A binder to this Rieske (2Fe-2S) protein must solve a mixed chemical problem. The site is built from strands and loops in which aromatic rings and aliphatic side chains lie among charged groups and exposed backbone. Covering the nonpolar patches is useful, but any polar group covered along with them needs a partner to replace the water it loses.

The target sequence is: MTEKIKVCHREELELDTRKVISAESGKEIGVFNVDGEYYAVENACPHRGGPVCNGQIQKEIKAEWRGPGNRIEEIISSVPTIACPWHGWEFKLETGEHIGDSQIYVKTYEVVVEDDNVYVIC

The starting design, a minibinder of 93 residues, is: MDEEARRFVELLRSGEYREAKEVAREMLRKYGLEADPDRDDLRLLRKAVESRDYNKFYNIFRSHVYAFNGYPDSRKRRALVIILVKLFEKLFQ

Co-folded model of the target and the binder:
Amino acid sequence: MTEKIKVCHREELELDTRKVISAESGKEIGVFNVDGEYYAVENACPHRGGPVCNGQIQKEIKAEWRGPGNRIEEIISSVPTIACPWHGWEFKLETGEHIGDSQIYVKTYEVVVEDDNVYVIC
Amino acid sequence: MDEEARRFVELLRSGEYREAKEVAREMLRKYGLEADPDRDDLRLLRKAVESRDYNKFYNIFRSHVYAFNGYPDSRKRRALVIILVKLFEKLFQ
Repeated sequence: MTEKIKVCHREELELDTRKVISAESGKEIGVFNVDGEYYAVENACPHRGGPVCNGQIQKEIKAEWRGPGNRIEEIISSVPTIACPWHGWEFKLETGEHIGDSQIYVKTYEVVVEDDNVYVIC
Repeated sequence: MDEEARRFVELLRSGEYREAKEVAREMLRKYGLEADPDRDDLRLLRKAVESRDYNKFYNIFRSHVYAFNGYPDSRKRRALVIILVKLFEKLFQ
């Protein structure tokens, strides 16, 4: 059985911010607005149970290196991530996958906007 | 720095995580940066080394350091890149 939870009016979830809500089960879900796109992930880091959604909203870095004798070229991608404040484990907001190992993940949820209100489907 | 970077890489590859942690902490502290990687943090870095994925190594290392140091200023960001270049040079010699 799915649950539809009203998060807030869309104007209350500003760019590059998040809100953490509680489902009936007691699980916490972080709802993010990054670059005008909405994402929802469970607030439980698979590493040590840390509050991943309270961490730093980031973008995945594309680092390129041509080998010894060359500088690292750093490009900030458009891929939004969330980094857990305990140990910095970083997850893509769209998929929930850890940037270093796609077998490690946080659970994601669908976000819908209806009548200018943001909802999470969980 | 060259010797610490070499030692860190060797310890990481051999799975000597207790010692790898201490070398990483010493290396970063020389630039005023804190870190406290556990076994799982170091395993992620080792996996990036084994897959030869510089991008993953860079992101994992950087994001861990940022978690322990907050929002880094330009001086600390430059220091982190210097450390990472030295590590990259040792990873592939």

All structures and binding effects described here are computed, and none is measured. The binder meets the target mainly through helices 3, 4 and 5. Each design below mutates the working design, the best one so far, and is compared with it.

## Design 1: E89I

With E to I at position 89, the binder's predicted grip on the target loosens greatly. In helix 5, E89 packs against the target's W65. Isoleucine might seem a natural partner for a tryptophan ring, but the variant yields no reliable bound structure, so there are no new contacts to explain the loss. E89 stays.

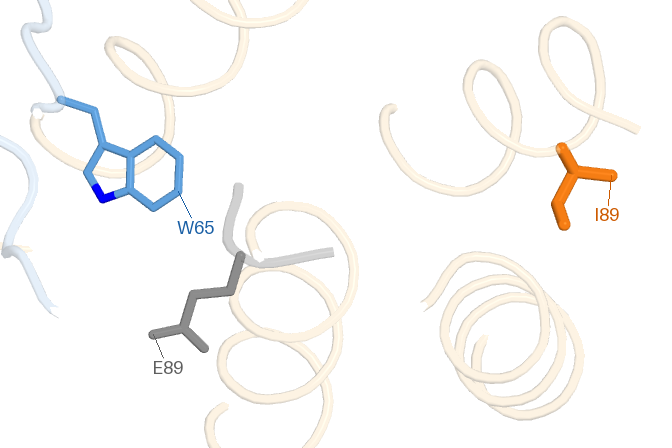
E89I is laid onto the earlier design's pose beside target W65, with the old side chain gray, the new one orange and target residues blue. Dashes in these pictures mark polar contacts in a single prediction; the description keeps to bonds found in a majority of the models.

## Design 2: Y71W

The variant with Y to W at position 71 is likely to bind about as well as the working design. This loop tyrosine has no consistent contact with the target, and tryptophan only grazes the target's Q56 and Q58. The larger ring probably buries too little surface to matter, and it is not adopted.

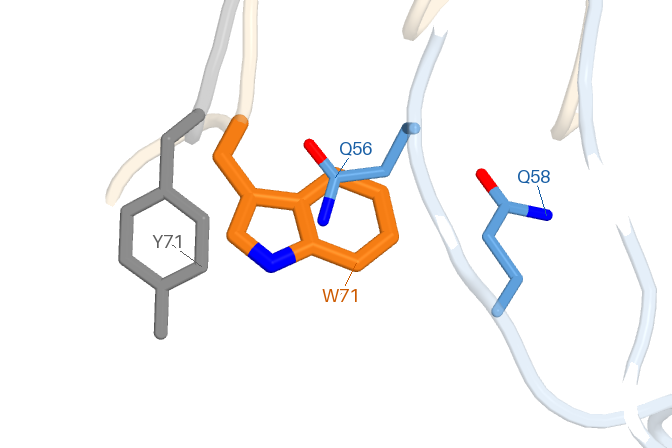
Y71W is shown with target Q56 and Q58.

## Design 3: L84K

With L to K installed at position 84, the design is predicted to be an inferior binder. Both side chains merely brush the target's I72 from helix 5, so the contacts do not explain the decline. A charge may be unwelcome at this partly nonpolar spot. Leucine is retained.

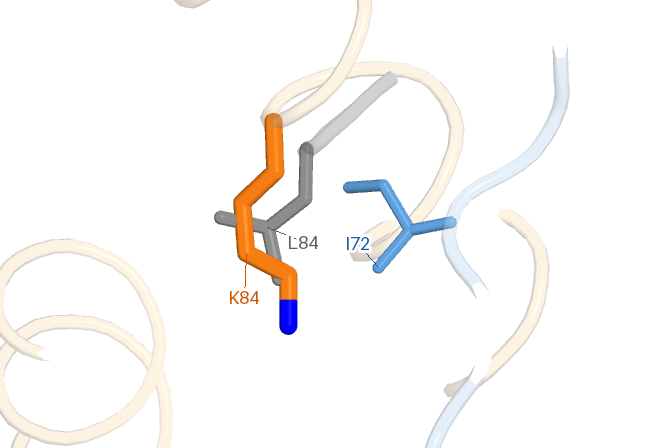
L84K is shown with target I72.

## Design 4: R62A

The variant with R to A at position 62 is computed to bind much like the working design. Arginine, in helix 4, rests against the target's I61, while alanine makes no lasting contact. That packing evidently contributes little, but removing it gains nothing, so R62 remains.

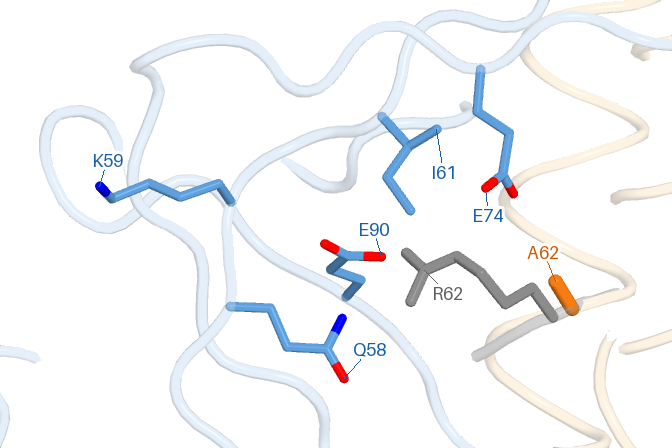
R62A is shown with target Q58, K59, I61, E74 and E90.

## Design 5: A67Y

For A to Y at position 67, the predicted effect on binding is unfavorable. The helix 4 alanine packs against the target's H87. Tyrosine spreads over target P85, W86, H87 and G88 and hydrogen bonds to the backbone of P85 and W86. Binder D40 and L44 also gain contacts.

Farther along the interface, however, binder N55 leaves target K62, binder Y58 leaves target I72, and binder N59 loses its hydrogen bond to the target's I61 backbone. The local gains apparently fail to pay for a disturbed fit, and the mutation is dropped.

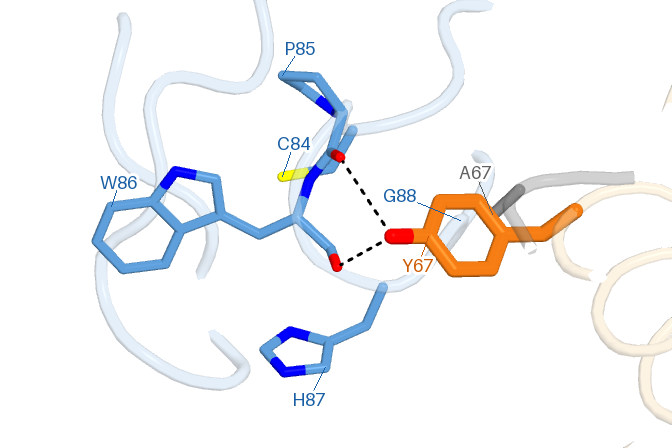
A67Y is shown with target C84, P85, W86, H87 and G88.

## Design 6: D41K

With D to K at position 41, the modelled grip loosens sharply. The helix 3 aspartate hydrogen bonds to the target's W89, whose ring NH is a natural donor for a carboxylate. Lysine cannot accept such a bond and instead bonds to the backbone of target G88.

Despite new contacts from binder D40 and S63, the salt bridge from binder D38 to target R48 disappears, as does the packing of binder A67 and F68 on target H87. D41 seems to help seat this whole region, and it is kept.

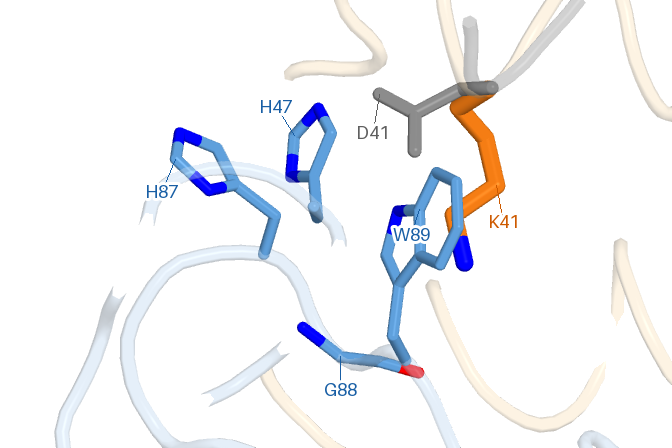
D41K is shown with target H47, H87, G88 and W89.

## Design 7: F92K

The variant with F to K at position 92 is expected to bind about as avidly as the working design. Near the end of helix 5, phenylalanine lies against the target's W65. Lysine preserves that contact and also reaches target P68, suggesting that its methylene chain can substitute for the ring. With no advantage to the change, F92 stays.

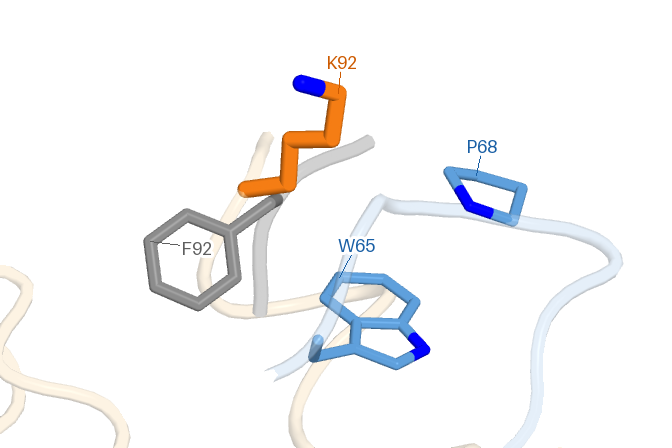
F92K is shown with target W65 and P68.

## Design 8: A67S

With A to S installed at position 67, the computed result is a poorer binder. Serine trades alanine's packing on target H87 for a hydrogen bond to the backbone of target G88. Since a small and a large hydroxyl-bearing residue both fare worse here, bulk alone cannot be the reason. Their hydrogen bonds may not repay the cost of removing water from polar groups. Alanine is retained.

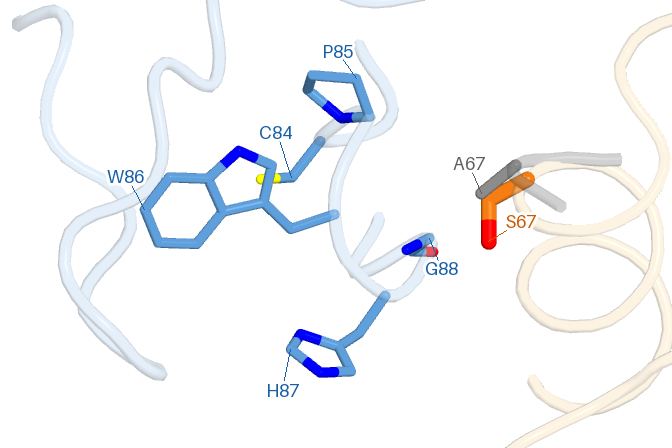
A67S is shown with target C84, P85, W86, H87 and G88.

## Design 9: V85T

The variant with V to T at position 85 is predicted to be a stronger binder than the working design. Valine, in helix 5, packs against the target's I72. Threonine has nearly the same shape and keeps this packing, while adding a hydrogen bond to the I72 backbone. Binder V81 now meets target R71 and E74, and binder S63 meets target E90, although binder N55 slips off target K62.

The likely lesson is that a hydroxyl helps when it finds a partner without sacrificing the existing fit. This variant becomes the working design.

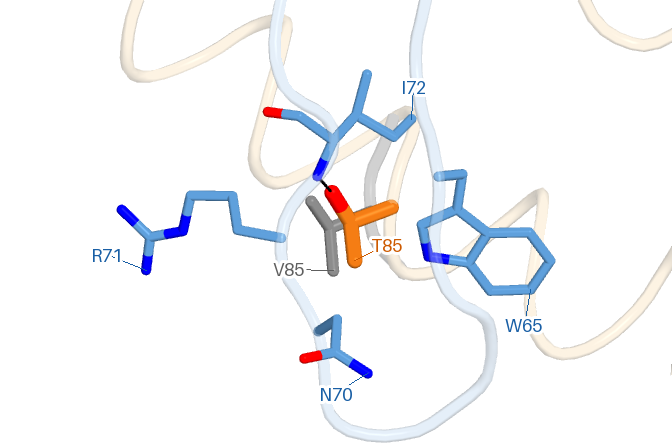
V85T is shown with target W65, N70, R71 and I72.

## Design 10: Y71W

For Y to W at position 71, now alongside T85, the prediction is neutral. In this background the loop tyrosine packs on the target's Q56. Tryptophan extends the contact to target Q58, while binder S63 loses its packing on target E90. Even with closer contact, the larger ring offers no net benefit and is not carried forward.

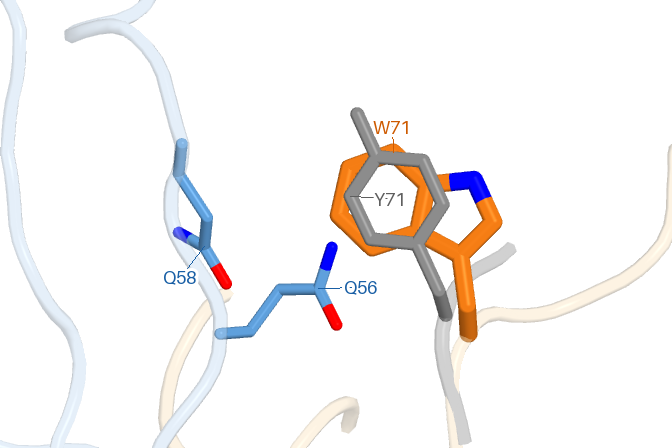
Y71W is shown in the T85 background with target Q56 and Q58.

## Design 11: D41Y

With D to Y at position 41, the predicted grip weakens severely. The hydrogen bond to target W89 gives way to a glancing contact. Binder S63 shifts its hydrogen bond from the target's G88 backbone to target E90, and binder V81 leaves target E74. New packing by binder Y54 and N55 does not compensate.

Lysine and tyrosine differ in charge, yet both are larger than aspartate and both forfeit the bond to W89. The position appears to need a compact acceptor, so D41 stays.

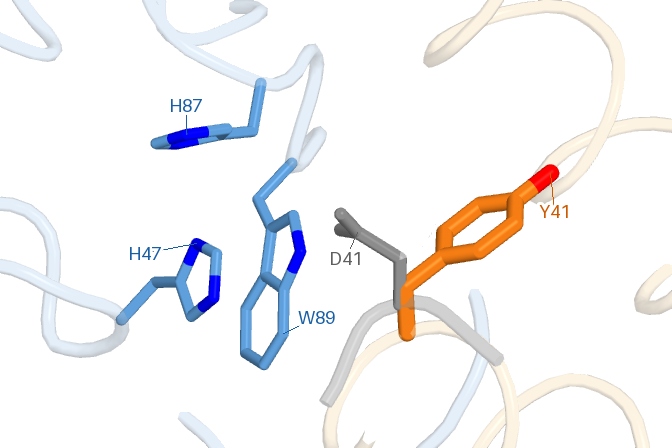
D41Y is shown with target H47, H87 and W89.

## Design 12: F88Q

The variant with F to Q at position 88 is likely to bind about as well as the working design. From helix 5, either side chain packs against the target's W65 and I72. Covering this patch seems not to require an aromatic ring. The working design keeps F88.

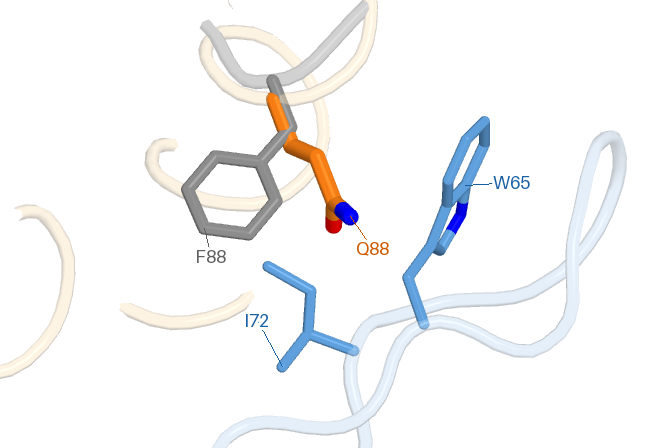
F88Q is shown with target W65 and I72.

## Design 13: Y71F

With Y to F installed at position 71, the model gives an equivalent binder. Without the hydroxyl, packing on target Q56 fades to a light touch, while binder N55 regains target K62. Tyrosine, tryptophan and phenylalanine thus appear interchangeable in this loop, and Y71 is left in place.

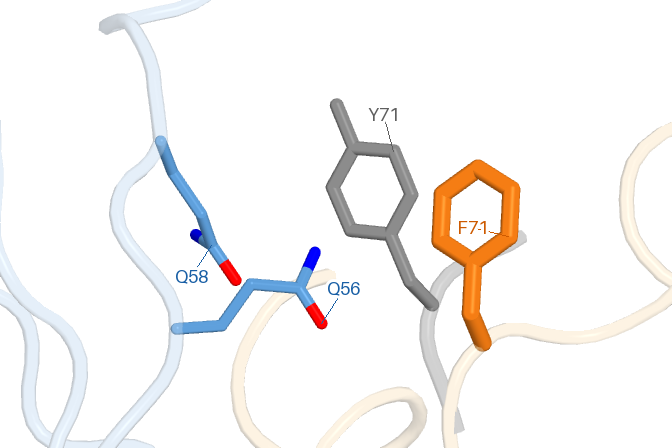
Y71F is shown with target Q56 and Q58.

## Design 14: H64Q

The variant with H to Q at position 64 is predicted to be a far weaker binder. The helix 4 histidine hydrogen bonds to the backbone of target H87, whereas glutamine only skims target H87, G88 and W89. Binder F68 also loses H87, and binder S63 switches its hydrogen bond from target G88 to E90.

Glutamine can form hydrogen bonds too, but its flexible chain probably cannot reproduce the placement of the rigid imidazole ring. H64 is kept.

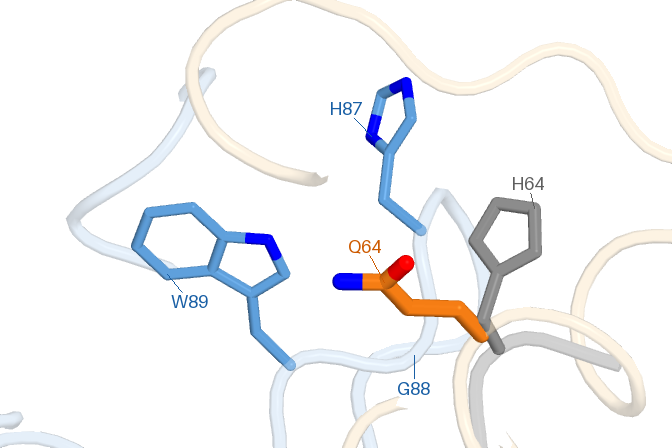
H64Q is shown with target H87, G88 and W89.

## Design 15: I82K

For I to K at position 82, the predicted effect on binding is favorable. The helix 5 isoleucine only grazes the target's R71, and lysine has no persistent target contact. The gains lie elsewhere: binder N55 hydrogen bonds to the target's I61 backbone and packs on target K62, and binder F92 settles against target W65.

Direct contacts do not account for the improvement. Lysine may simply suit an exposed helical position better than a β-branched hydrophobic residue does. The working design now carries both T85 and K82.

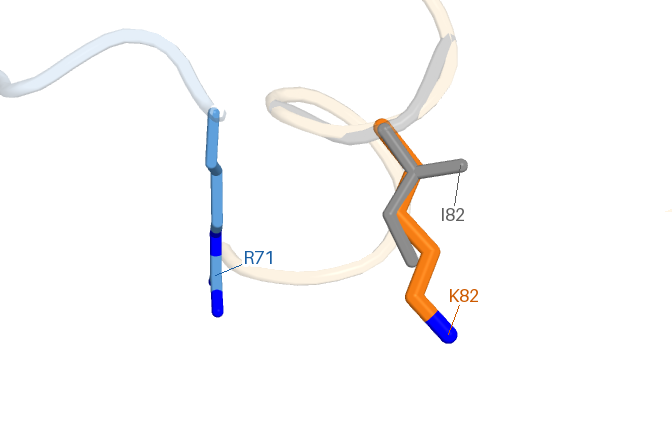
I82K is shown with target R71.

## Design 16: N55H

With N to H at position 55, the computed grip loosens. In helix 4, asparagine hydrogen bonds to the backbone of target I61 and A63 while packing on target K62. Histidine keeps the A63 bond and packs on K62 and A63, but loses the I61 bond. The small amide, both donor and acceptor, seems better matched to this stretch of backbone. N55 stays.

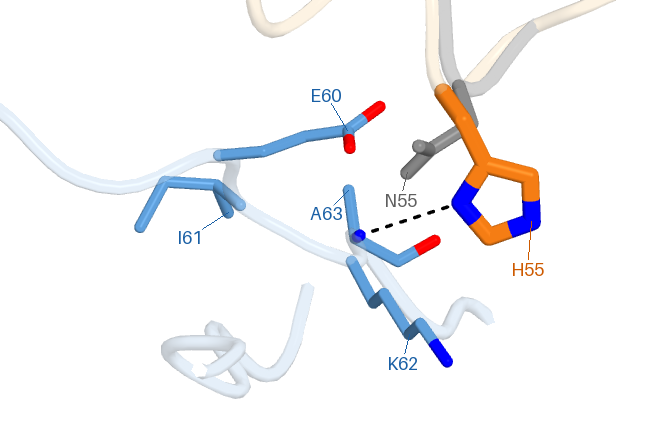
N55H is shown with target E60, I61, K62 and A63.

## Design 17: H64Q

The variant with H to Q at position 64, this time alongside K82, is expected to bind far less avidly than the working design. Again the bond to the target's H87 backbone is lost, and binder S63 turns from target G88 to E90. Binder N55 also loses its bond to target I61, and new packing of binder Q93 on target P68 does not make up the deficit. The same result in a different background strengthens the case for H64, which is retained.

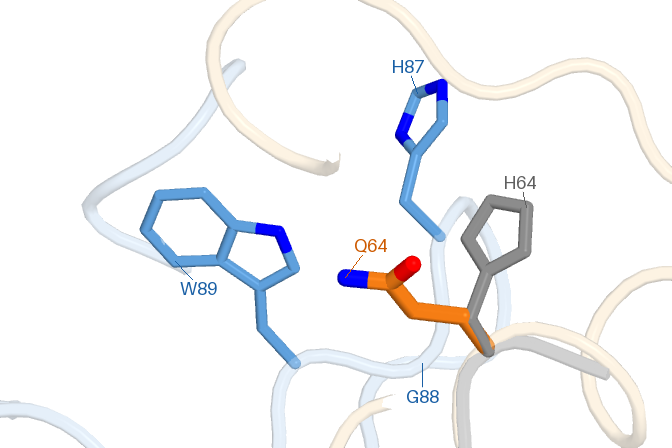
H64Q is shown in the K82 background with target H87, G88 and W89.

## Design 18: A79D

With A to D installed at position 79, the design is predicted to be an equivalent binder. Neither residue makes sustained contact with the target from this part of helix 5, so the added charge probably faces solvent. The mutation is not adopted.

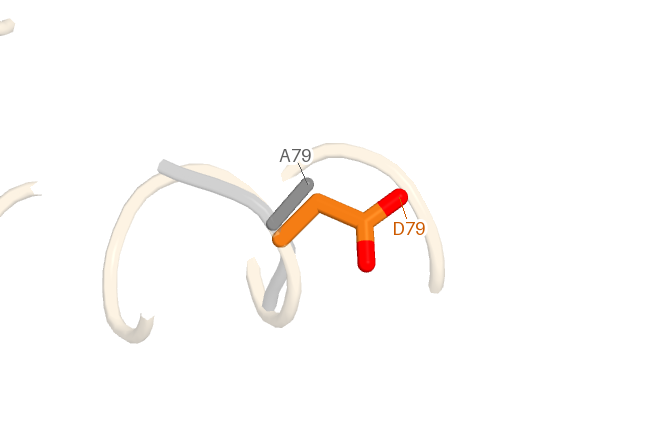
A79D is shown with no target residue close enough to be drawn.

## What the target asks of a binder

The best design overall carries V to T at position 85 and I to K at position 82. It has a confidently modelled interface and is predicted to bind better than the starting design.

Its sequence is: MDEEARRFVELLRSGEYREAKEVAREMLRKYGLEADPDRDDLRLLRKAVESRDYNKFYNIFRSHVYAFNGYPDSRKRRALVKILTKLFEKLFQ

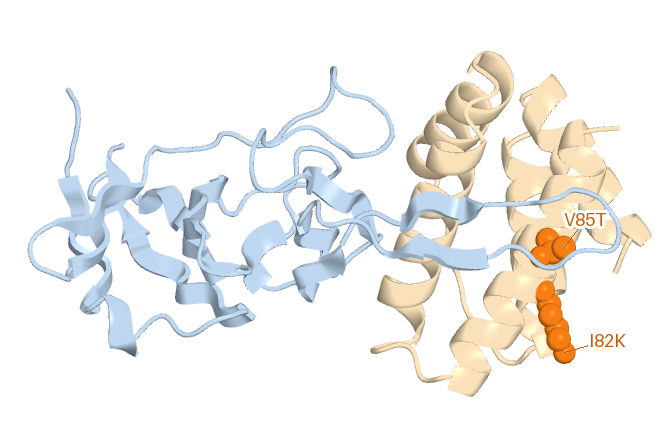
The final complex is shown with the target pale blue, the binder pale orange and the side chains that differ from the start as orange spheres.

The predictions favor well-placed polar groups over added bulk. Around the target's H87 and W89, they favor a compact acceptor at binder position 41, histidine at 64 and a small nonpolar side chain at 67. Along the target's I61 to A63, they favor asparagine's amide at binder position 55, and at target I72, a threonine at position 85 that both packs and hydrogen bonds. The salt bridges from binder D38 to target R48 and binder K47 to target D101, and the broad contacts of binder Y58, are present in both the starting and final designs but are not tested by mutation.

Near target W65, the predictions favor glutamate over isoleucine at binder position 89, while positions 88 and 92 each tolerate a long polar side chain. They prefer leucine to lysine at 84 and lysine to isoleucine at 82, and are indifferent to the changes tried at 62, 71 and 79. Above all, they argue against giving up the hydrogen bonds of binder D41 and H64, and against assuming that more contact or more hydrophobic surface makes a better design.